The target is a gluconate 2-dehydrogenase subunit 3 family protein from a Deltaproteobacteria bacterium. Its binding site is largely helical, with flanking loops, and mixes charged side chains with exposed nonpolar ones. The binder is a nanobody of 115 residues, numbered sequentially rather than by an antibody scheme. Every structure and binding outcome here is a computed prediction, not a measurement.

Target sequence: MFSEREKEILWGIMAPAMPGHPAQRAQFERALGEMAALLATADRSISLAVRLLLHLFDQSARLANWRMRPFARLSPKRQERYVVSWSRSRFYAKRMAIRSLMMLFMVHFYADPEVKSSLGFLERQSIPPWPEALR

Starting nanobody: QVQLVESGGALVQPGGSLRLSCAASGFTLFFADPRWYRQAPGKEREWVAGMEPVLGFTSYEDSVKGRFTISRDDARNTVYLQMNSLKPEDTAVYYCNVRYRGDYWGQGTQVTVSS

Backbone model:
Amino acid sequence: MFSEREKEILWGIMAPAMPGHPAQRAQFERALGEMAALLATADRSISLAVRLLLHLFDQSARLANWRMRPFARLSPKRQERYVVSWSRSRFYAKRMAIRSLMMLFMVHFYADPEVKSSLGFLERQSIPPWPEALR
Amino acid sequence: QVQLVESGGALVQPGGSLRLSCAASGFTLFFADPRWYRQAPGKEREWVAGMEPVLGFTSYEDSVKGRFTISRDDARNTVYLQMNSLKPEDTAVYYCNVRYRGDYWGQGTQVTVSS
């Protein structure tokens, strides 16, 4: 379905948008399976276009760093910066491409009842540590 | 380096409306999980609203559902809380919290709903 390389490209794109829970990778794999199942019922050209876009995004990152490394080999901080650069690019095609990939994945990620009920809502109701420096 | 600055708090009459802003600097809100909390006098801080990254699903504390709307403007790197049909019990200091590799807090903005 998706290759291991394609999975790692998607992981690098999506990991910052998924809350840091111990089961984050397992929930990612489940959502990816749902996404792959949907693409299997779609026109083959759509599935190919999604996969080509992933590899284009990965290889294009070589032009954005001095070590000429592909996206999947960048540090997590550099991956975040690269994703944001596409999302804020003056070129419509880059903005559309990255947002479409993220939205396609996130629809399946948030459709998981476990994710929808526990990770997004209940975690947000907790009160994070209050900084001591505030009067 | 990383800062959150709330603004827009004011004195308003019951039934009035107010829009709070939370401007972020030093990082991008694109991946962030923004939230609003409030603390009324003599009470503990409570969660008011939150927004999921990317898809933007919103969630609200029951007493504010239908009256408050959280939103964001990625171009301005700012989170908003639109508060409509304000009640005296909404009187509190409102705090912006954003998760981005850690939790960041603003200093708060006072909202007072009184005749």
């Amino acid at each position: 379905m998706f290759s291991e390389r394609e999975k790692e490209i998607l992981w690098g794109i999506m990991a910052p948008a998924m809350p840091g829970h111990p089961a984050q990778r397992a929930q990612f794999e489940r959502a990816l399976g749902e996404m792959a199942a949907l693409l299997a019922t779609a026109d083959r050209s759509i599935s190919l276009a999604v996969r080509l876009l992933l590899h284009l995004f990965d290889q294009s990152a070589r032009l954005a760093n001095w070590r000429m490394r592909p996206f999947a080999r960048l540090s997590p901080k550099r991956q975040e910066r690269y994703v944001v650069s596409w999302s804020r690019s003056r070129f419509y095609a880059k903005r559309m491409a990255i947002r479409s990939l993220m939205m396609l994945f996130m629809v399946h990620f948030y459709a998981d009842p476990e994710v929808k009920s526990s990770l997004g809502f209940l975690e947000r109701q907790s009160i994070p540590p209050w900084p001591e420096a505030l009067r | 380096q990383v800062q959150l600055v709330e603004s827009g708090g004011a004195l308003v009459q019951p039934g009035g409306s107010l829009r709070l802003s939370c401007a972020a600097s030093g990082f991008t809100l694109f991946f962030a999980d923004p939230r609003w909390y409030r603390q009324a006098p003599g009470k503990e801080r409570e969660w008011v609203a939150g927004m999921e990254p990317v898809l933007g699903f919103t969630s609200y504390e029951d007493s504010v559902k239908g009256r408050f709307t959280i939103s964001r403007d990625d171009a301005r790197n700012t989170v908003y809380l639109q508060m409509n049909s304000l009640k005296p019990e909404d009187t509190a200091v409102y705090y912006c919290n954003v998760r981005y590799r850690g939790d960041y807090w603003g200093q708060g903005t006072q909202v007072t709903v009184s005749s």

## Design 1: position 28

The first change is threonine 28 to glutamate, in CDR1, where threonine touches target Val84 and hydrogen-bonds to Arg88. Against the baseline, the best design so far, the variant ties on predicted affinity and is not kept. Glutamate forms a salt bridge with Arg88, apparently an even trade.

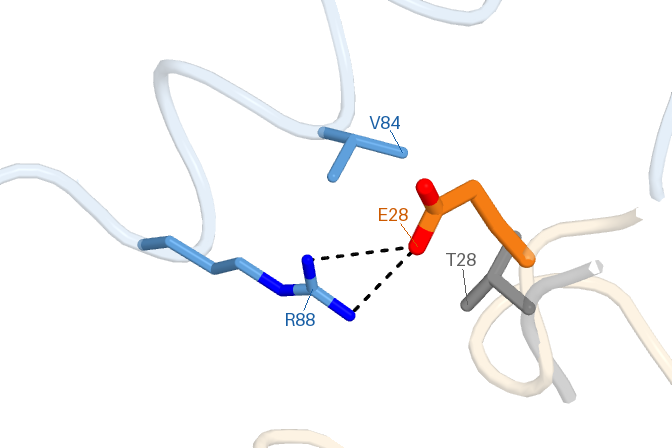
Threonine 28 to glutamate beside target Val84 and Arg88, with the old side chain gray, the new orange and target residues blue. In every panel, a dashed line is a polar contact in that particular model; the text goes by what most predictions agree on, which may be fewer bonds.

## Design 2: position 103

Aspartate 103 to asparagine alters a CDR3 residue resting on target Pro128. The variant ranks below the baseline for predicted binding. It cannot be placed reliably, so contacts do not explain the loss.

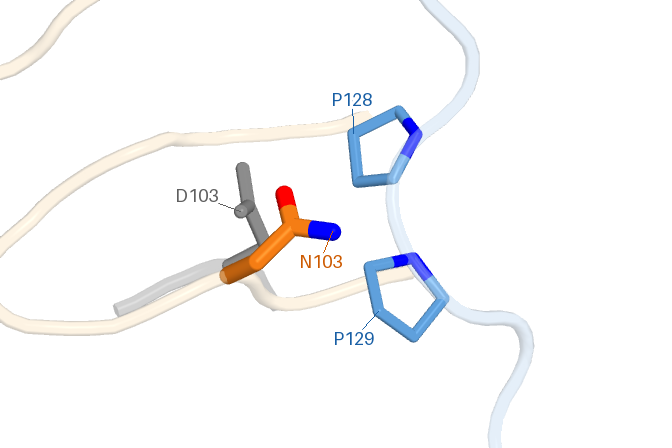
Aspartate 103 to asparagine, overlaid on the earlier pose near target Pro128 and Pro129.

## Design 3: positions 28, 33, 52 and 57

Threonine 28 to glutamate returns with aspartate 33 to glutamate, glutamate 52 to glutamine and phenylalanine 57 to isoleucine. Binder Thr28 bonds to target Arg88 and binder Glu52 pairs with target Arg124, while the other two only graze the surface. The variant is predicted to outperform the baseline and replaces it. Binder Glu28 pairs with target Arg88, although binder Gln52 loses the salt bridge and binder Glu33 approaches the like-charged target Glu123. No single change can be credited.

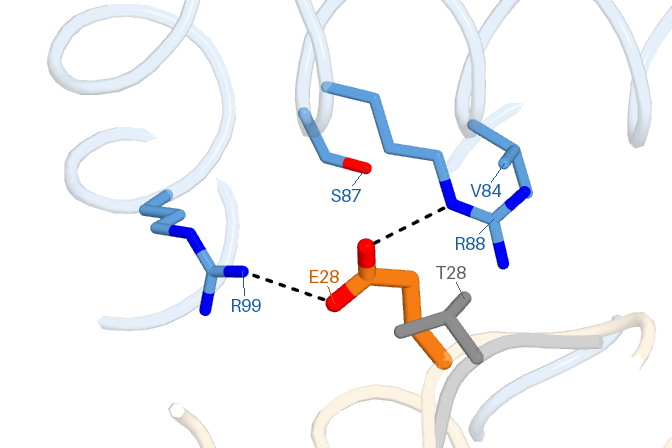
Threonine 28 to glutamate near target Val84 and Arg88, with the old binder overlaid on the new pose.

## Design 4: position 31

Phenylalanine 31 to isoleucine replaces a CDR1 ring lying against target Val83, Val84, Ser87 and Met102. Predicted affinity holds steady, and the baseline stands. Isoleucine reaches only Met102, suggesting that the ring's broad packing is dispensable.

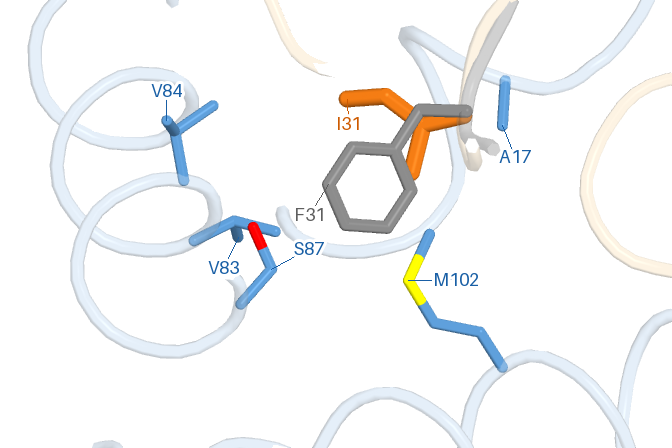
Phenylalanine 31 to isoleucine among target Val83, Val84 and Met102.

## Design 5: positions 31 and 101

Phenylalanine 31 to tyrosine accompanies arginine 101 to glutamate. The CDR3 arginine pairs with target Glu80 and bonds to the backbone of Pro76. The variant loses to the baseline on predicted affinity. The tyrosine packs widely and bonds to the target's Ile13 backbone, but the glutamate only brushes target Lys77. Charge reversal near Glu80 is a plausible cause, though not isolated.

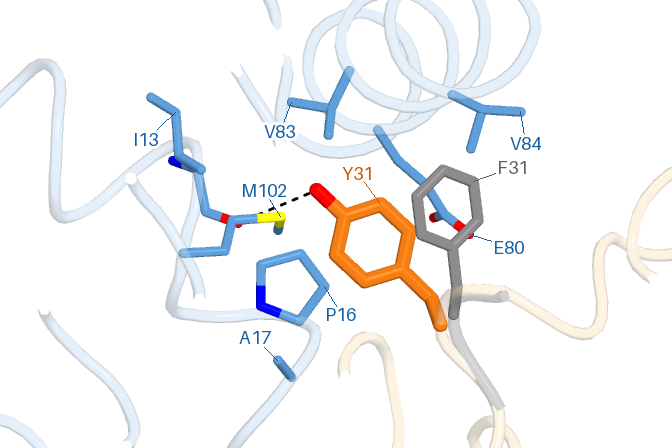
Phenylalanine 31 to tyrosine near target Ile13 and Glu80, with the old binder overlaid on the new pose.

## Design 6: positions 28 and 100

Glutamate 28 to threonine and tyrosine 100 to serine alter the partners of target Arg88 and Glu80, respectively. Predicted binding ranks lower, and no dependable pose emerges. Since threonine and glutamate tie earlier, suspicion falls on serine, which may be too short to replace tyrosine's packing and hydrogen bond.

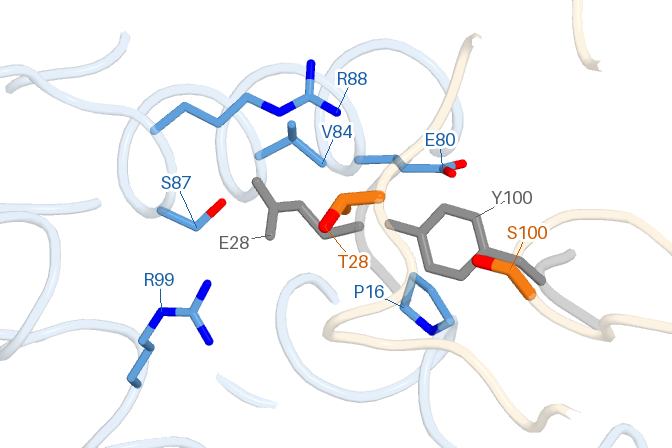
Glutamate 28 to threonine and tyrosine 100 to serine, overlaid on the earlier pose near target Glu80 and Arg88.

## Design 7: position 53

Proline 53 to alanine changes a CDR2 residue touching target Ala17. The variant performs better in the prediction and becomes the baseline. The pose shifts, and the alanine backbone hydrogen-bonds to target Tyr110. Binder Glu33 also bonds to Tyr110, meets target Leu119 and escapes Glu123. Replacing proline frees a backbone amide and relaxes the loop, which probably permits this fit.

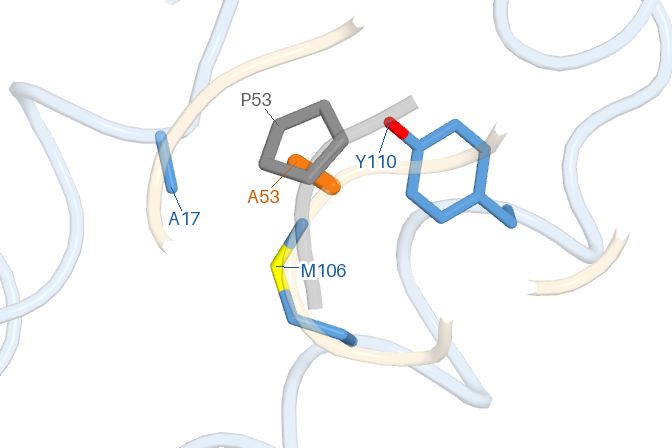
Proline 53 to alanine beside target Ala17, Met106 and Tyr110.

## Design 8: position 54

Valine 54 to aspartate alters the CDR2 contact with target Met102, Met103 and Met106. Predicted affinity declines sharply. No reliable pose results, but burying a carboxylate among methionines would likely strip its water without offering a partner.

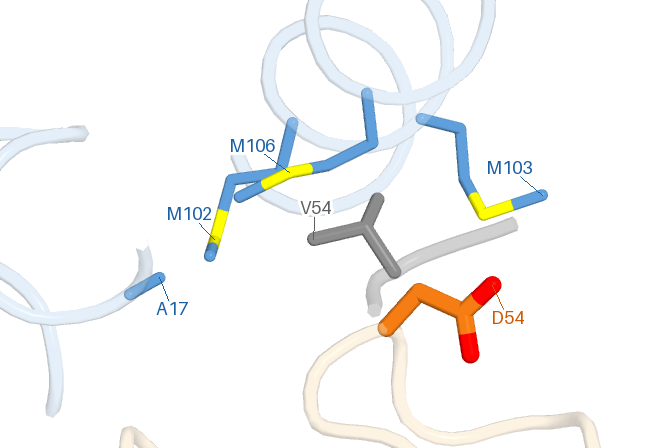
Valine 54 to aspartate at target Met102, Met103 and Met106.

## Design 9: positions 53, 99, 100 and 103

This design combines alanine 53 to phenylalanine, arginine 99 to tryptophan, tyrosine 100 to histidine and aspartate 103 to asparagine. The old residues contact target Tyr110, Pro19, Glu80 and Ser126, respectively. The variant loses heavily on predicted affinity. In a shifted pose, phenylalanine meets target Ala17, Met102 and Met106 without the Tyr110 bond. Histidine still bonds to Glu80, while tryptophan and asparagine touch little. The blame cannot be apportioned.

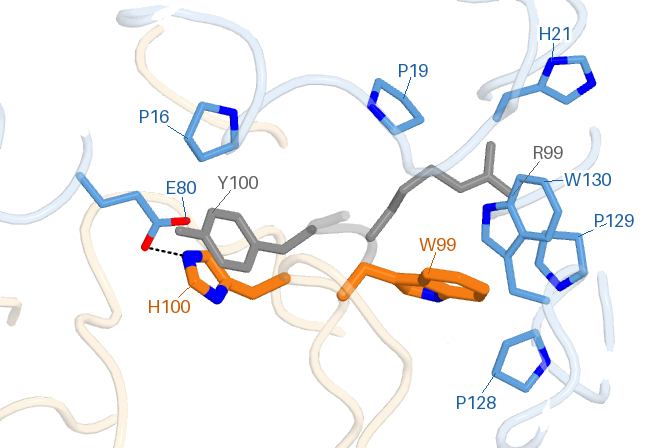
Arginine 99 to tryptophan and tyrosine 100 to histidine, with target Pro19, Glu80 and Trp130.

## Design 10: position 55

Leucine 55 to phenylalanine enlarges a CDR2 side chain nestled against target Met103, Met106 and Val107. The variant ranks far lower for predicted binding. The ring misses Val107 and the pose moves, separating binder Glu28 from its salt bridge and binder Glu33 from its bond to target Tyr110. The patch seems to need a particular shape as well as nonpolar character.

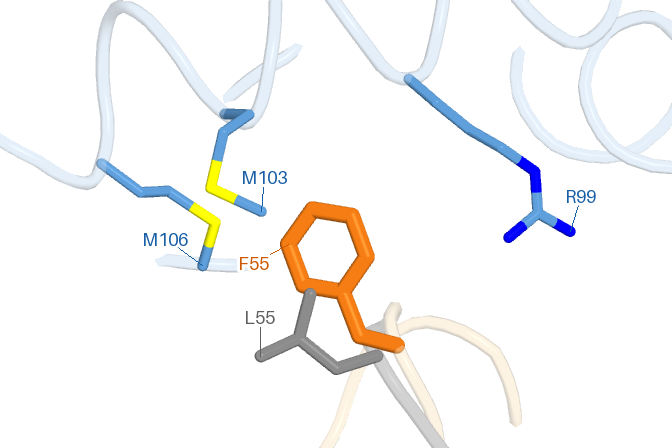
Leucine 55 to phenylalanine near target Met103 and Met106, with the old binder overlaid on the new pose.

## Design 11: positions 31 and 58

Phenylalanine 31 to leucine comes with threonine 58 to proline. The ring touches target Val83, Val84 and Met102, whereas the CDR2 threonine has no lasting contact. The variant is predicted to perform better, and both changes enter the baseline. Leucine lies against target Glu80 and proline makes no steady contact. An easier fit or a stiffer loop could contribute, but the contacts do not decide.

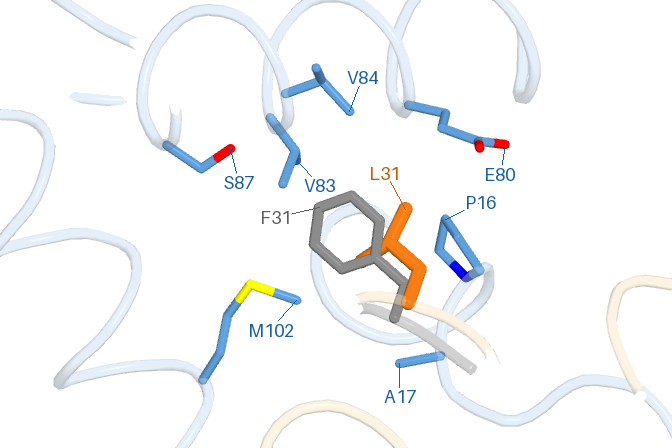
Phenylalanine 31 to leucine among target Glu80, Val83, Val84 and Met102.

## Design 12: position 55

Leucine 55 to arginine brings a charge to the contact with target Met103, Met106 and Val107. Computed affinity declines. Arginine reaches all three, and hydrogen bonds appear elsewhere, so the cost probably lies in placing a charge on a nonpolar surface.

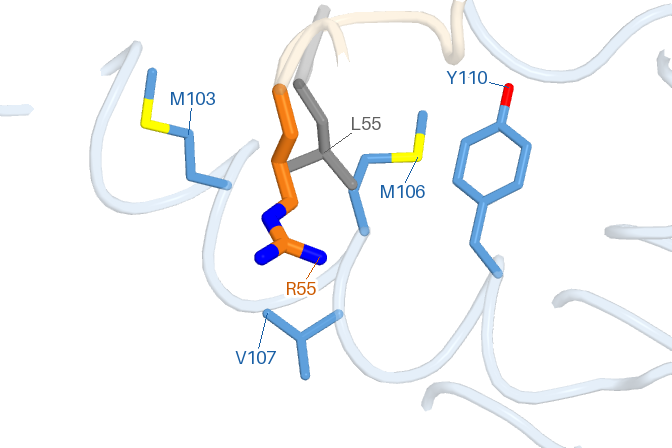
Leucine 55 to arginine against target Met103, Met106 and Val107.

## Design 13: position 35

Arginine 35 to lysine alters a residue that skims target Ser118 and Leu119. The variant ties on predicted affinity, and arginine stays. Lysine touches target Phe121, and this marginal position seems to accept either base.

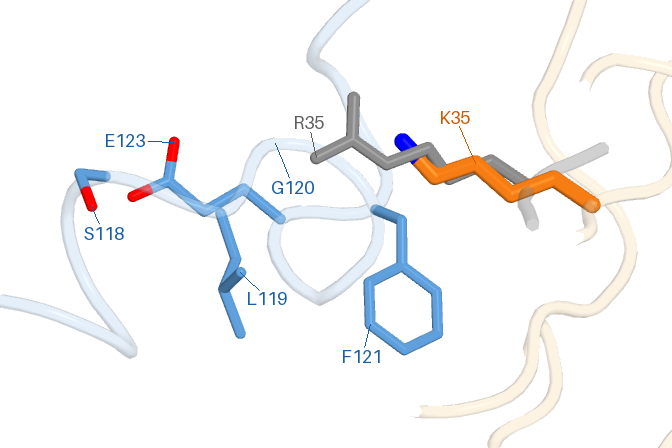
Arginine 35 to lysine near target Ser118, Leu119 and Phe121.

## Design 14: position 28

Glutamate 28 to isoleucine replaces the residue that touches target Val84 and pairs with Arg88. Predicted binding ranks far below the baseline. Isoleucine contacts both, but the salt bridge disappears, as does the backbone bond from binder Asp74 to Arg88. That arginine appears to need a polar partner.

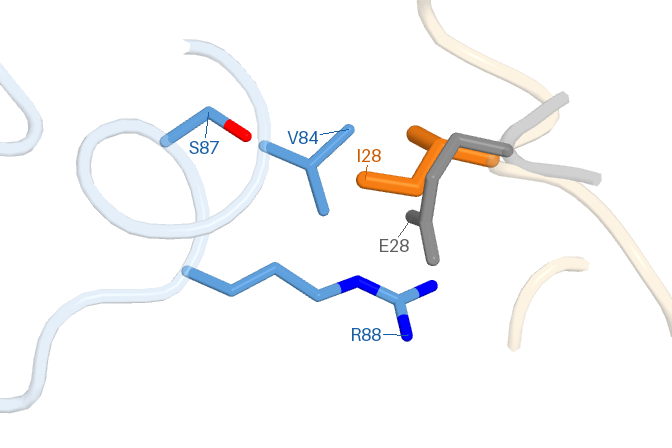
Glutamate 28 to isoleucine beside target Val84, Ser87 and Arg88.

## Design 15: position 53

Alanine 53 to proline restores the starting residue where the backbone now bonds to target Tyr110. The variant is predicted to perform far worse. Proline touches target Ala17 and Tyr110, but neither it nor binder Glu33 bonds to that tyrosine. This supports the inference that proline, rigid and lacking an amide hydrogen, obstructs the arrangement.

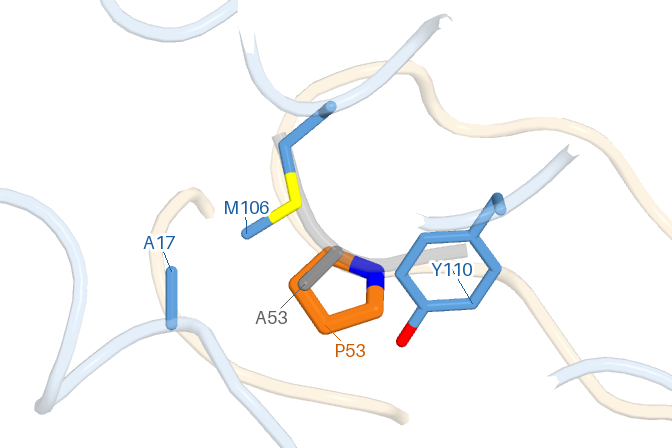
Alanine 53 to proline beside target Ala17 and Tyr110.

## Design 16: position 52

Glutamine 52 to glutamate charges a CDR2 residue lying on target Tyr110. Modelled affinity holds steady, and glutamine is retained. Glutamate keeps the contact and adds a salt bridge to target Lys116, whose benefit may be offset by lost hydration.

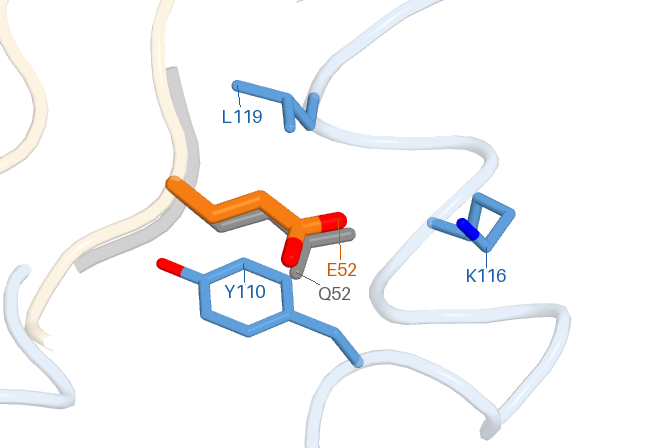
Glutamine 52 to glutamate near target Tyr110 and Lys116.

## Design 17: positions 30, 33, 53 and 103

The changes are phenylalanine 30 to tyrosine, glutamate 33 to lysine, alanine 53 to phenylalanine and aspartate 103 to lysine. Beforehand, the first position touches target Arg99, the next two bond to target Tyr110, and the last has no stable contact. The variant loses by a wide margin on predicted affinity. No trustworthy pose is available, so disruption around Tyr110 remains only one possible cause.

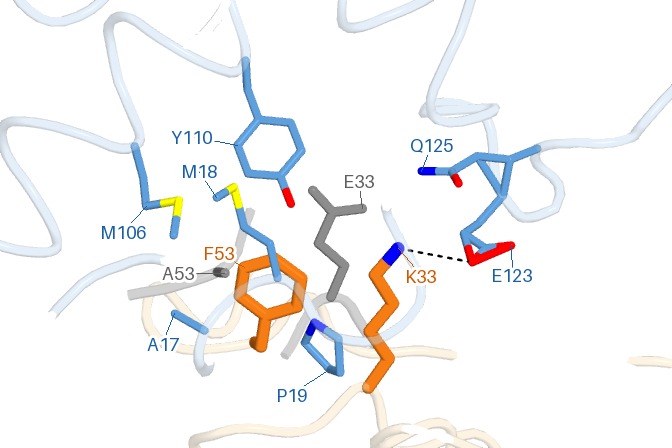
Alanine 53 to phenylalanine and glutamate 33 to lysine, with target Met106, Tyr110 and Glu123.

## Design 18: positions 31 and 33

Leucine 31 to phenylalanine accompanies glutamate 33 to aspartate. The leucine touches target Glu80, while the glutamate bonds to target His21 and Tyr110 and rests on Leu119. The variant ranks far lower for predicted binding. The ring regains its nonpolar contacts, but aspartate only grazes target Pro19 and Tyr110. Its shorter reach probably matters, although the two changes are not separated.

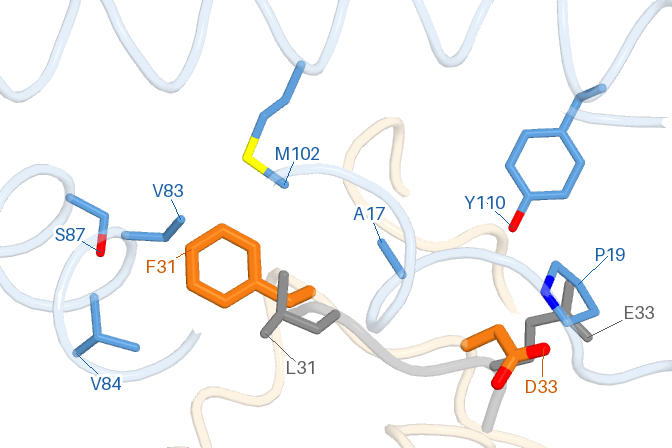
Leucine 31 to phenylalanine and glutamate 33 to aspartate, with target Pro19, Val84, Met102 and Tyr110.

## What the target asks of a binder

The best overall is design 11, which has a confidently modelled interface and is predicted to bind far better than the start. It carries Glu28, Leu31, Glu33, Gln52, Ala53, Ile57 and Pro58.

Final nanobody: QVQLVESGGALVQPGGSLRLSCAASGFELFLAEPRWYRQAPGKEREWVAGMQAVLGIPSYEDSVKGRFTISRDDARNTVYLQMNSLKPEDTAVYYCNVRYRGDYWGQGTQVTVSS

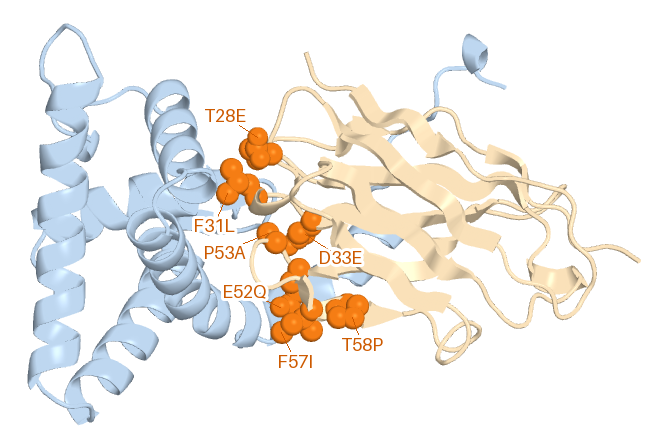
The final complex, with the target pale blue, the binder pale orange and side chains that differ from the start as orange spheres.

The predictions favor aliphatic side chains at binder positions 54 and 55, fitted to the target's methionine-rich patch. Beside them, they favor alanine at 53 and probably glutamate at 33, both bonding to target Tyr110. Binder position 28 needs a polar partner for target Arg88, and binder Tyr100 and Arg101 appear worth keeping against target Glu80. The binder's framework residues Arg45, Tyr95 and Trp105 cover target Trp130, though their importance is untested.

Binder positions 31, 35 and 52 tolerate some conservative changes, and added contacts alone do not ensure better predicted binding. The changes to avoid are a charge at 54 or 55, an aromatic ring at 55, proline at 53 and a nonpolar residue at 28, and probably also shortening the acid at 33 or replacing the one at 103.